# Fitting a nanobody to a Methylococcus conserved domain protein

The surface covered by this nanobody lay on a conserved domain protein from Methylococcus. It combined strands rich in methionine, valine and leucine with loops bearing serines and glycines, and included a few charged and aromatic side chains.

Target sequence: MTKVHVFCAALAWFTLPVHACEGLEVSGARVMESPPGASVLAGFATLRNGGDVPLVIRRADSPDFSAVEFHSLVQRDGLVRMTVDDSLTVPPHGLLVIKSGERHLMLLKPARNFHEGDWITVRLFCSSGMLEVKMPVEKGG

Starting nanobody: QLQLVESGGGLVQAGGSMRLSCAASRNVVLVEYGWHRQAPGKQRELVAKIFRGLIDYADSVKGRFTISRDNTKNTVYLQMNSLKVEDTAVYYCAAYSGDALKQYWGQGTQVTVSS

Here is the predicted structure of the unmutated complex.
Amino acid sequence: MTKVHVFCAALAWFTLPVHACEGLEVSGARVMESPPGASVLAGFATLRNGGDVPLVIRRADSPDFSAVEFHSLVQRDGLVRMTVDDSLTVPPHGLLVIKSGERHLMLLKPARNFHEGDWITVRLFCSSGMLEVKMPVEKGG
Amino acid sequence: QLQLVESGGGLVQAGGSMRLSCAASRNVVLVEYGWHRQAPGKQRELVAKIFRGLIDYADSVKGRFTISRDNTKNTVYLQMNSLKVEDTAVYYCAAYSGDALKQYWGQGTQVTVSS
């Protein structure tokens, strides 16, 4: 009785994930500096999935912002339009590139002004947990 | 290049209304538009800004001024009601393009409120 409970409980409840979003690697993460008082900042990164199944990022947030949204740019009738994506999917053993002209992480209503050299924390949420990404603020063009 | 052209300024009596327009020369994605003003001898100050549904106003104009945009015409408006002499300034349209990472300014339009 005692040995069975200890064995089951110890194996099931004391194992902490070594890392969240297994297989996900983030590179080139950055947020572009905006004028003081801007309501939005744009973030960019490359998401890499080293796993054998599609990796779905269902949402993101940041302690320094009211919201983080996933945006795609779509051409339609000669116009470029912005759409909000519900999630990001990184193909098995593949990439999703978040780059200017194609996709953005939209960081809404910053709690303070950010300048080149500051760091922003963004949290990415997948089915297996959360990955925290440190994103340097870079000077725009 | 994005060009911004303001119009609608002029002379108005205190208590009156005026509408400013800002025409953008092309469609730009990830654009936050704003109206700024500069009174003689003072620094340029933000009056109102708009990005999608996110709108913000300077405290001095809340309840009196309204910013809006028409994406089909690439035009931003500032409706100014209950104008006061202290609203006298050159009003500038501004656009920040998050995709181009650039701030753009119009040449300004004079608003003069007489008592």

All structures and outcomes were computed, and none was measured at the bench. Every edit was made to the nanobody, in the best design so far, here called the working design. Numbering runs sequentially along each chain.

## Glu32Lys and Tyr96Lys

The first candidate put lysines in place of Glu32 in CDR1 and Tyr96 in CDR3. The starting design had no reliable placement on the target, so neither had assignable contacts. Predicted affinity fell. The placement stayed uncertain, leaving no structural explanation.

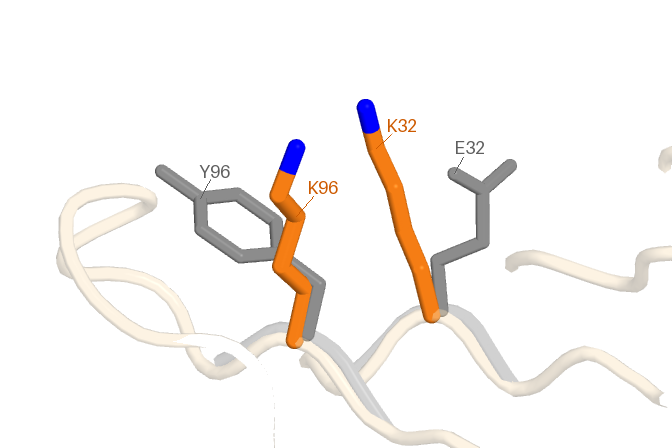
Glu32Lys and Tyr96Lys, with the old binder overlaid on the new pose, old side chains gray and new ones orange; target residues, blue elsewhere, are too distant to appear. Dashes in these pictures mark polar contacts in a single prediction; a bond that most other predictions lack is treated as absent in the text.

## Asp99Pro and Leu101Arg

These edits brought a rigid proline and a positive charge into CDR3, again with no known contacts to lose. They were predicted to be harmful, and no trustworthy complex emerged.

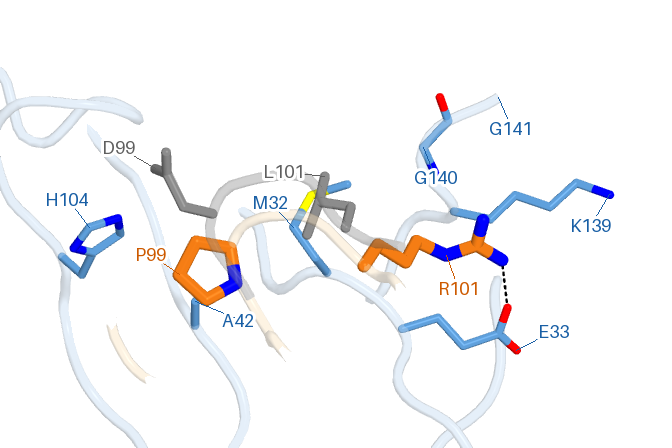
Asp99Pro and Leu101Arg, with target Met32, Glu33, His104 and Gly140.

## Lys49Ile and Leu54Tyr

In CDR2, whose partners were equally undefined, a charged residue became hydrophobic and a leucine became aromatic. Predicted affinity was lower, and the binding mode remained unresolved.

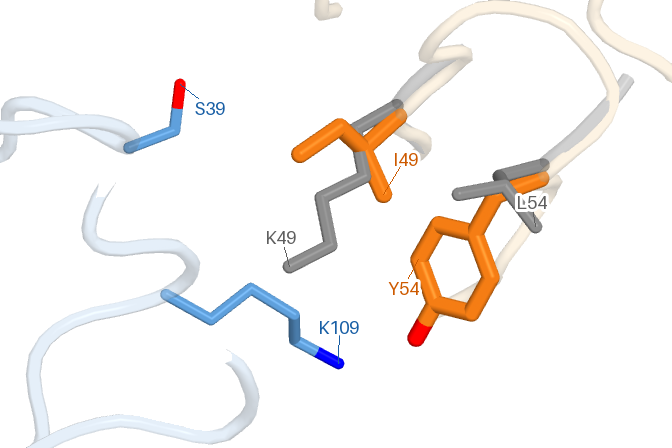
Lys49Ile and Leu54Tyr, with the old binder overlaid, beside target Ser39 and Lys109.

## Gly98Phe and Leu101His

This candidate added rings to CDR3 at two positions without established contacts. Predicted affinity rose sharply, and it became the working design.

The nanobody now had a defined pose, with Phe98 against target Ala38 and Val40, and His101 against target Met32 and Gly140. Covering nonpolar surface probably helped, as might replacing a flexible glycine, but neither edit could be credited alone.

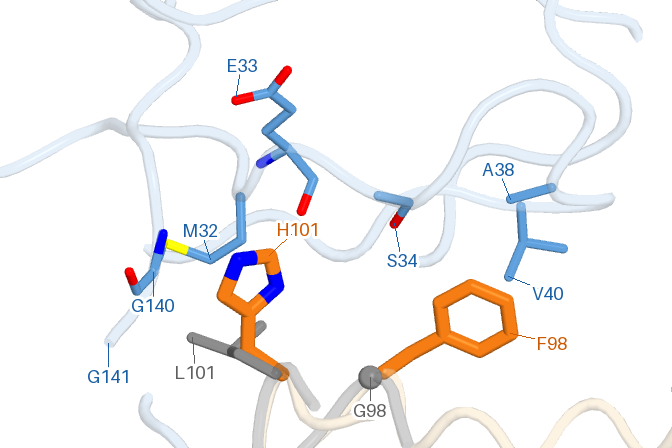
Gly98Phe and Leu101His, with target Met32, Ala38, Val40 and Gly140.

## Glu32Asp and Asp99Tyr

Glu32 had hydrogen-bonded to the side chain and backbone of target Ser39, while Asp99 had bonded to target Ser100, His104 and the Gly101 backbone. Shortening one acid and making the other aromatic was predicted to be very harmful. The pose became uncertain, plausibly because two polar anchors were disturbed together.

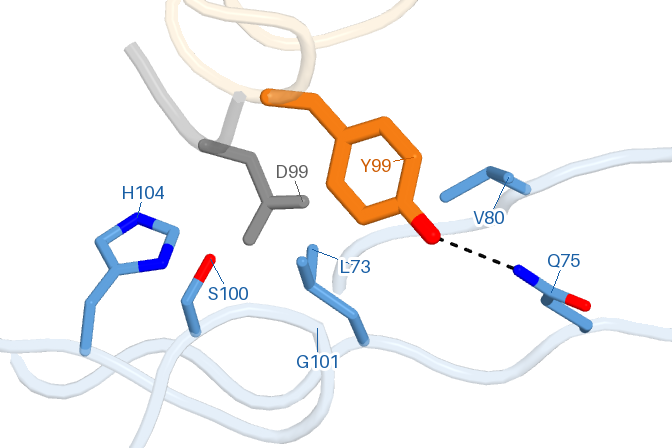
Asp99Tyr, with target Leu73, Ser100, Gly101 and His104.

## Leu54Tyr and Tyr96Met

Leu54 had rested on target Ser39 and Lys109. Tyr96 had lain against target Ser34 and Pro35 while hydrogen-bonding to the Glu33 backbone. With both replaced, predicted affinity fell steeply and no dependable pose remained. Methionine lacks tyrosine's ring and hydroxyl, although added bulk at 54 may also have mattered.

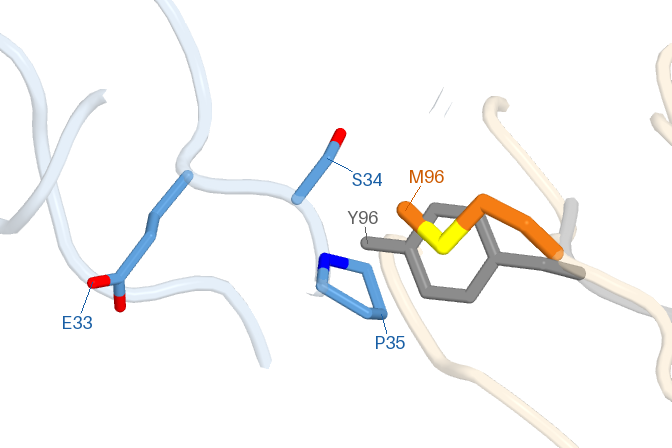
Tyr96Met, with target Glu33, Ser34 and Pro35.

## Asp99Tyr

Here tyrosine replaced Asp99, the hydrogen-bonding partner of target Ser100, Gly101 and His104, with no accompanying edit. Predicted affinity was lower.

The ring touched target Leu73 and Gly101 but made none of those bonds, and binder Leu30 lost contact with target Met106. Packing apparently could not replace the polar network. The larger loss when Glu32Asp was included suggested that shortening Glu32 carried its own cost in that setting.

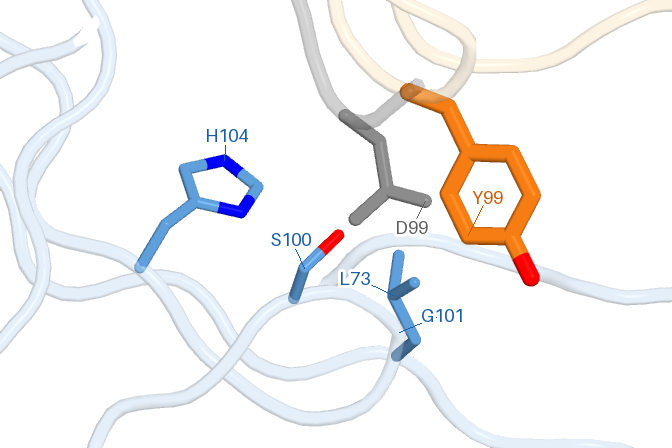
Asp99Tyr, with target Leu73, Ser100, Gly101 and His104.

## Asp99Ser and Gln103Phe

Serine took the place of Asp99 in that network, and phenylalanine replaced CDR3's Gln103, which had only grazed target Pro35. Predicted affinity was much lower, and the nanobody could no longer be placed reliably. Losing the carboxylate was a likely cause, though the two effects could not be separated.

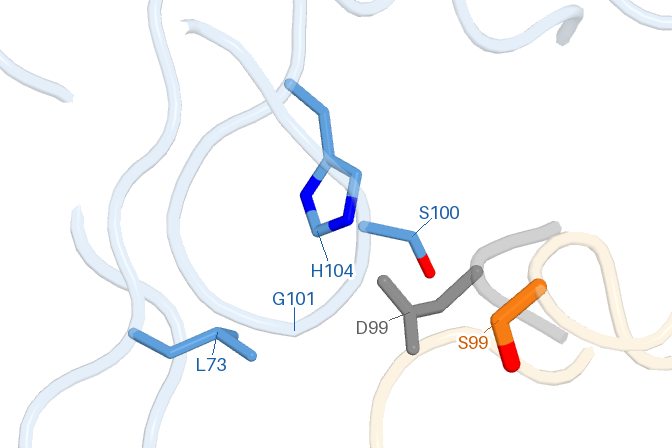
Asp99Ser, with target Leu73, Ser100, Gly101 and His104.

## Asn27Asp and Leu54Ala

Asn27 in CDR1 had hydrogen-bonded to the backbone of target Val80, and Leu54 had covered target Ser39 and Lys109. The pair of edits was predicted to be harmful.

Asp27 merely brushed target Leu79 and Val80, and Ala54 found no consistent partner. Binder Glu32 also lost a bond to target Ser39, and binder Arg52 its salt bridge to target Glu69. Removing an amide donor and trimming a hydrophobic side chain may have loosened both loops.

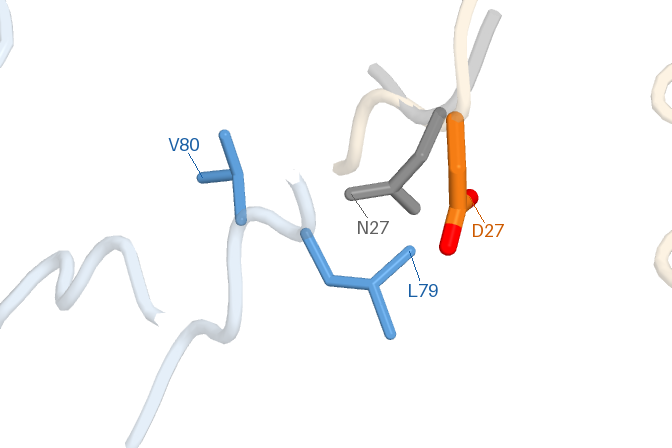
Asn27Asp, with target Leu79 and Val80.

## Val29Thr and Asp99Glu

These conservative edits added polarity at CDR1's Val29, which had sat against target Val80 and Met82, and lengthened the acid facing target Ser100, Gly101 and His104. Predicted affinity fell.

Glu99 still bonded to those partners, but its own backbone bond and its packing against His104 were gone. Thr29 only skimmed the hydrophobic patch, which probably suited a hydroxyl poorly. Binder Phe98 lost target Ala38, and packing gained elsewhere did not compensate.

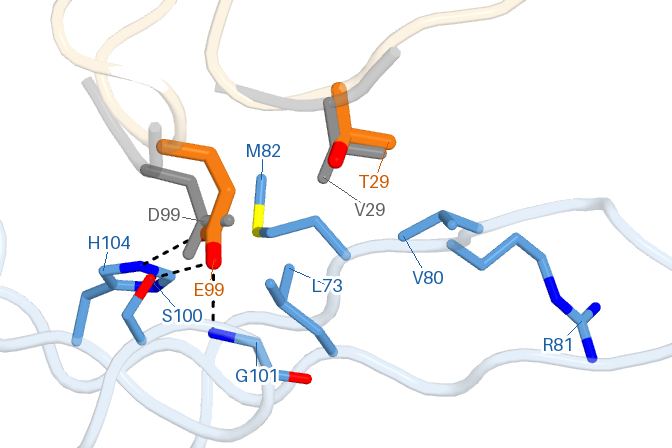
Val29Thr and Asp99Glu, with target Val80, Met82, Ser100 and His104.

## Val29Asp and Leu54Glu

Acids replaced Val29, on target Val80 and Met82, and Leu54, on target Ser39 and Lys109. A large fall in predicted affinity followed, along with loss of a defined pose. Burying charge at 29 was probably costly, and any attraction between Glu54 and the target lysine appeared insufficient.

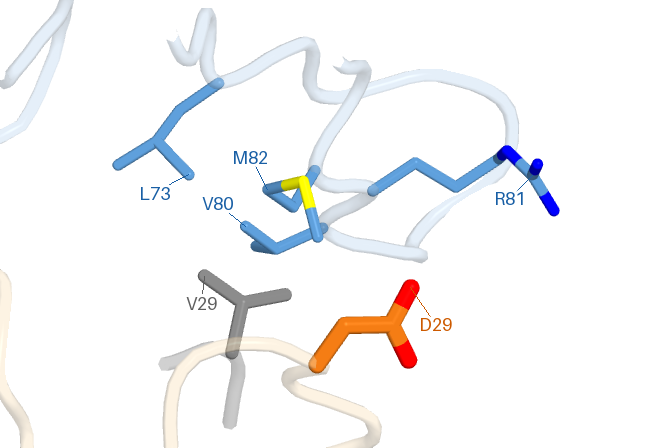
Val29Asp, with target Leu73, Val80, Arg81 and Met82.

## Leu30Ile and Glu32Asp

In CDR1, Leu30 had nestled against target Met82, His104 and Met106, while Glu32 held target Ser39. The candidate's predicted affinity was lower.

Asp32 kept the hydrogen bonds, but Ile30 made no lasting contact. Binder Phe98 and Asp99 also lost target Ala38 and His104, respectively. Branching closer to the backbone may have spoiled the fit at 30, though that edit was not tested alone.

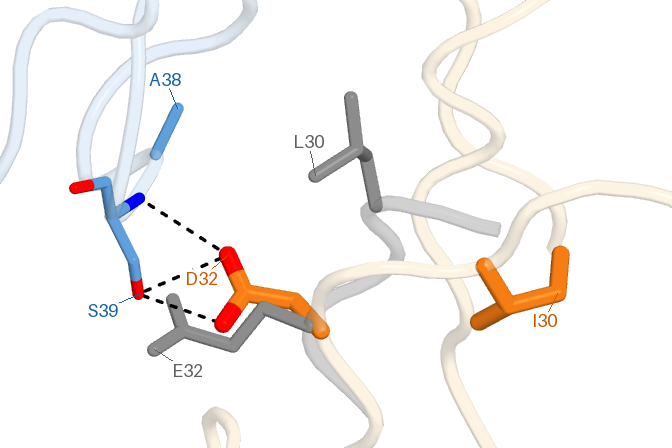
Leu30Ile and Glu32Asp, with the old binder overlaid, beside target Ala38 and Ser39.

## Glu32Gln and Tyr96Arg

This candidate neutralized the acid bonded to target Ser39 and put arginine where Tyr96 had met target Glu33, Ser34 and Pro35. It was predicted to be strongly harmful, and no contacts could be trusted. A flexible cation may have been a poor substitute for a ring lying on proline, and the charge at binder position 32 may also have counted.

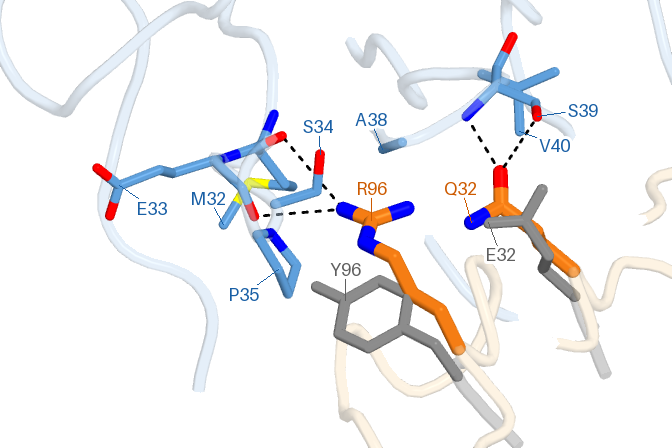
Glu32Gln and Tyr96Arg, with target Glu33, Ser34, Pro35 and Ser39.

## His101Phe

His101 had lain against target Met32 and Gly140. With phenylalanine there, predicted affinity was much higher, and the edit joined Gly98Phe in the working design.

Phe101 kept both partners and also reached target Phe44. Binder Arg52 gained contact with target Met82, while Asp99 gave up its backbone bond to target Ser100. The larger, nonpolar ring probably matched its methionine and phenylalanine neighbors better than imidazole had.

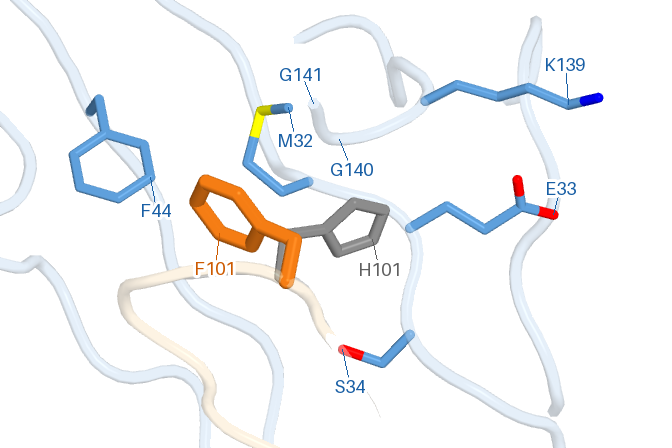
His101Phe, with target Met32, Phe44 and Gly140.

## Phe98His

Histidine replaced Phe98, which by now touched target Ala38, Val40 and Met106. The edit was predicted to be harmless but brought no clear gain, so the working design kept phenylalanine.

His98 retained only target Val40, while binder Lys49 gained packing against target Gly37, and Phe101 against target Ala42. Those additions may have offset the smaller ring's losses.

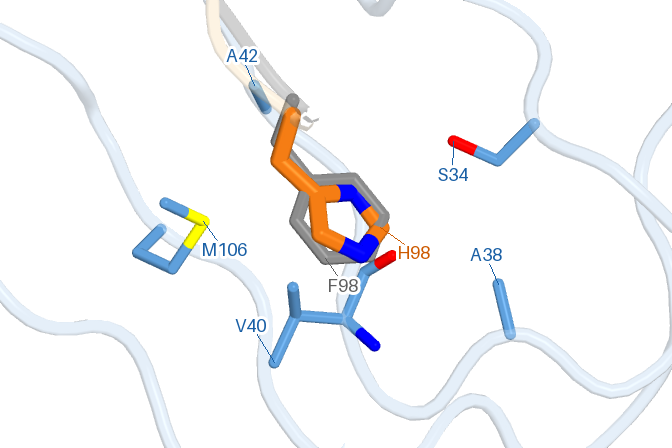
Phe98His, with target Ala38, Val40, Ala42 and Met106.

## Tyr96Val and Phe101Asn

These edits removed the Tyr96 ring from target Glu33, Ser34 and Pro35, and the Phe101 ring from target Met32, Phe44 and Gly140. Predicted affinity fell a long way.

Val96 touched only target Pro35. Asn101 bonded to the target Glu33 backbone but left the hydrophobic site, and binder residues 54, 98 and 99 also shed contacts. The new hydrogen bond seemed a poor exchange for the aromatic packing.

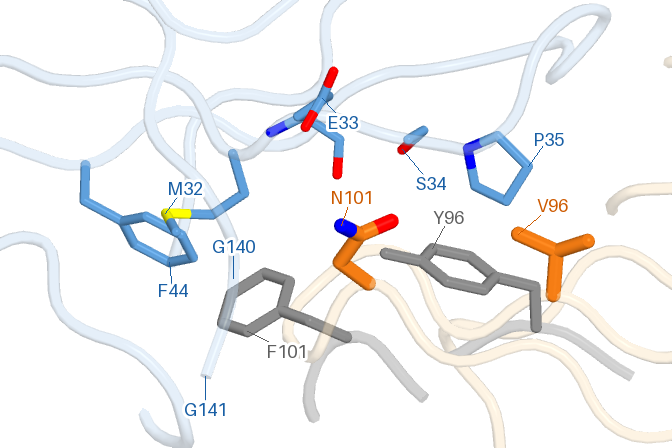
Tyr96Val and Phe101Asn, with target Met32, Glu33, Pro35 and Phe44.

## Phe51Leu and Phe98Trp

Phe51 in CDR2 had shared target Val40 and Met106 with Phe98, which also touched target Ala38. Shrinking the first and enlarging the second was predicted to be very harmful.

Both kept target Val40 but lost Met106, although Trp98 reached target Ala42 and hydrogen-bonded to Ser34. Binder Leu30 and Leu54 lost packing too. The paired phenylalanines probably fitted this patch better, but neither edit could be blamed alone.

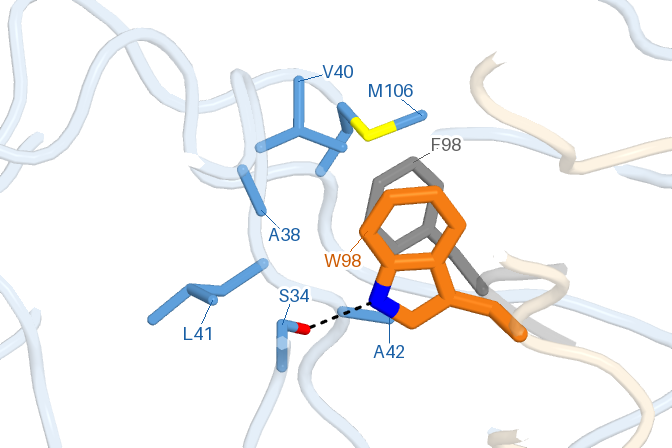
Phe98Trp, with target Ser34, Val40, Ala42 and Met106.

## The design carrying Gly98Phe and Leu101Phe

The best design overall carried Gly98Phe and Leu101Phe, the latter reached by way of histidine. Its modelled interface was well defined, and its predicted affinity was far higher than at the start.

Final nanobody: QLQLVESGGGLVQAGGSMRLSCAASRNVVLVEYGWHRQAPGKQRELVAKIFRGLIDYADSVKGRFTISRDNTKNTVYLQMNSLKVEDTAVYYCAAYSFDAFKQYWGQGTQVTVSS

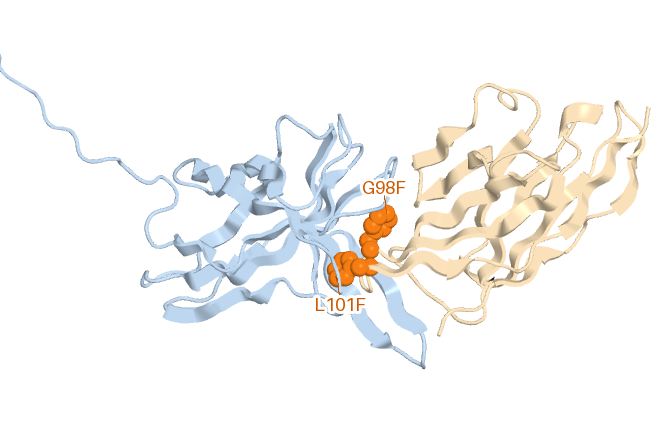
The final complex, target pale blue and binder pale orange, with the Gly98Phe and Leu101Phe side chains as orange spheres.

The predictions favored an aromatic CDR3: phenylalanine at 101 against target Met32 and Phe44, phenylalanine or histidine at 98 over target Val40, and tyrosine at 96 along target Glu33 to Pro35. Hydrophobic support came from Val29 on target Val80 and Met82, Leu30 and Phe51 around target Met106, and Leu54 on target Ser39 and Lys109.

The preferred polar anchors were Asp99 for target Gly101 and His104, Glu32 for target Ser39, and Asn27 for the target Val80 backbone. Binder Lys49 bonded to the target Gly37 backbone, and Arg52, never edited, paired with target Glu69 and His71.

Although most evidence came from paired edits, the predictions argued against polarity at binder position 29, loss of the rings at 51, 96 or 101, and reshaping the leucines at 30 and 54 or the acids at 32 and 99. They favored covering this target's nonpolar patches with closely fitting side chains while preserving the hydrogen bonds around them.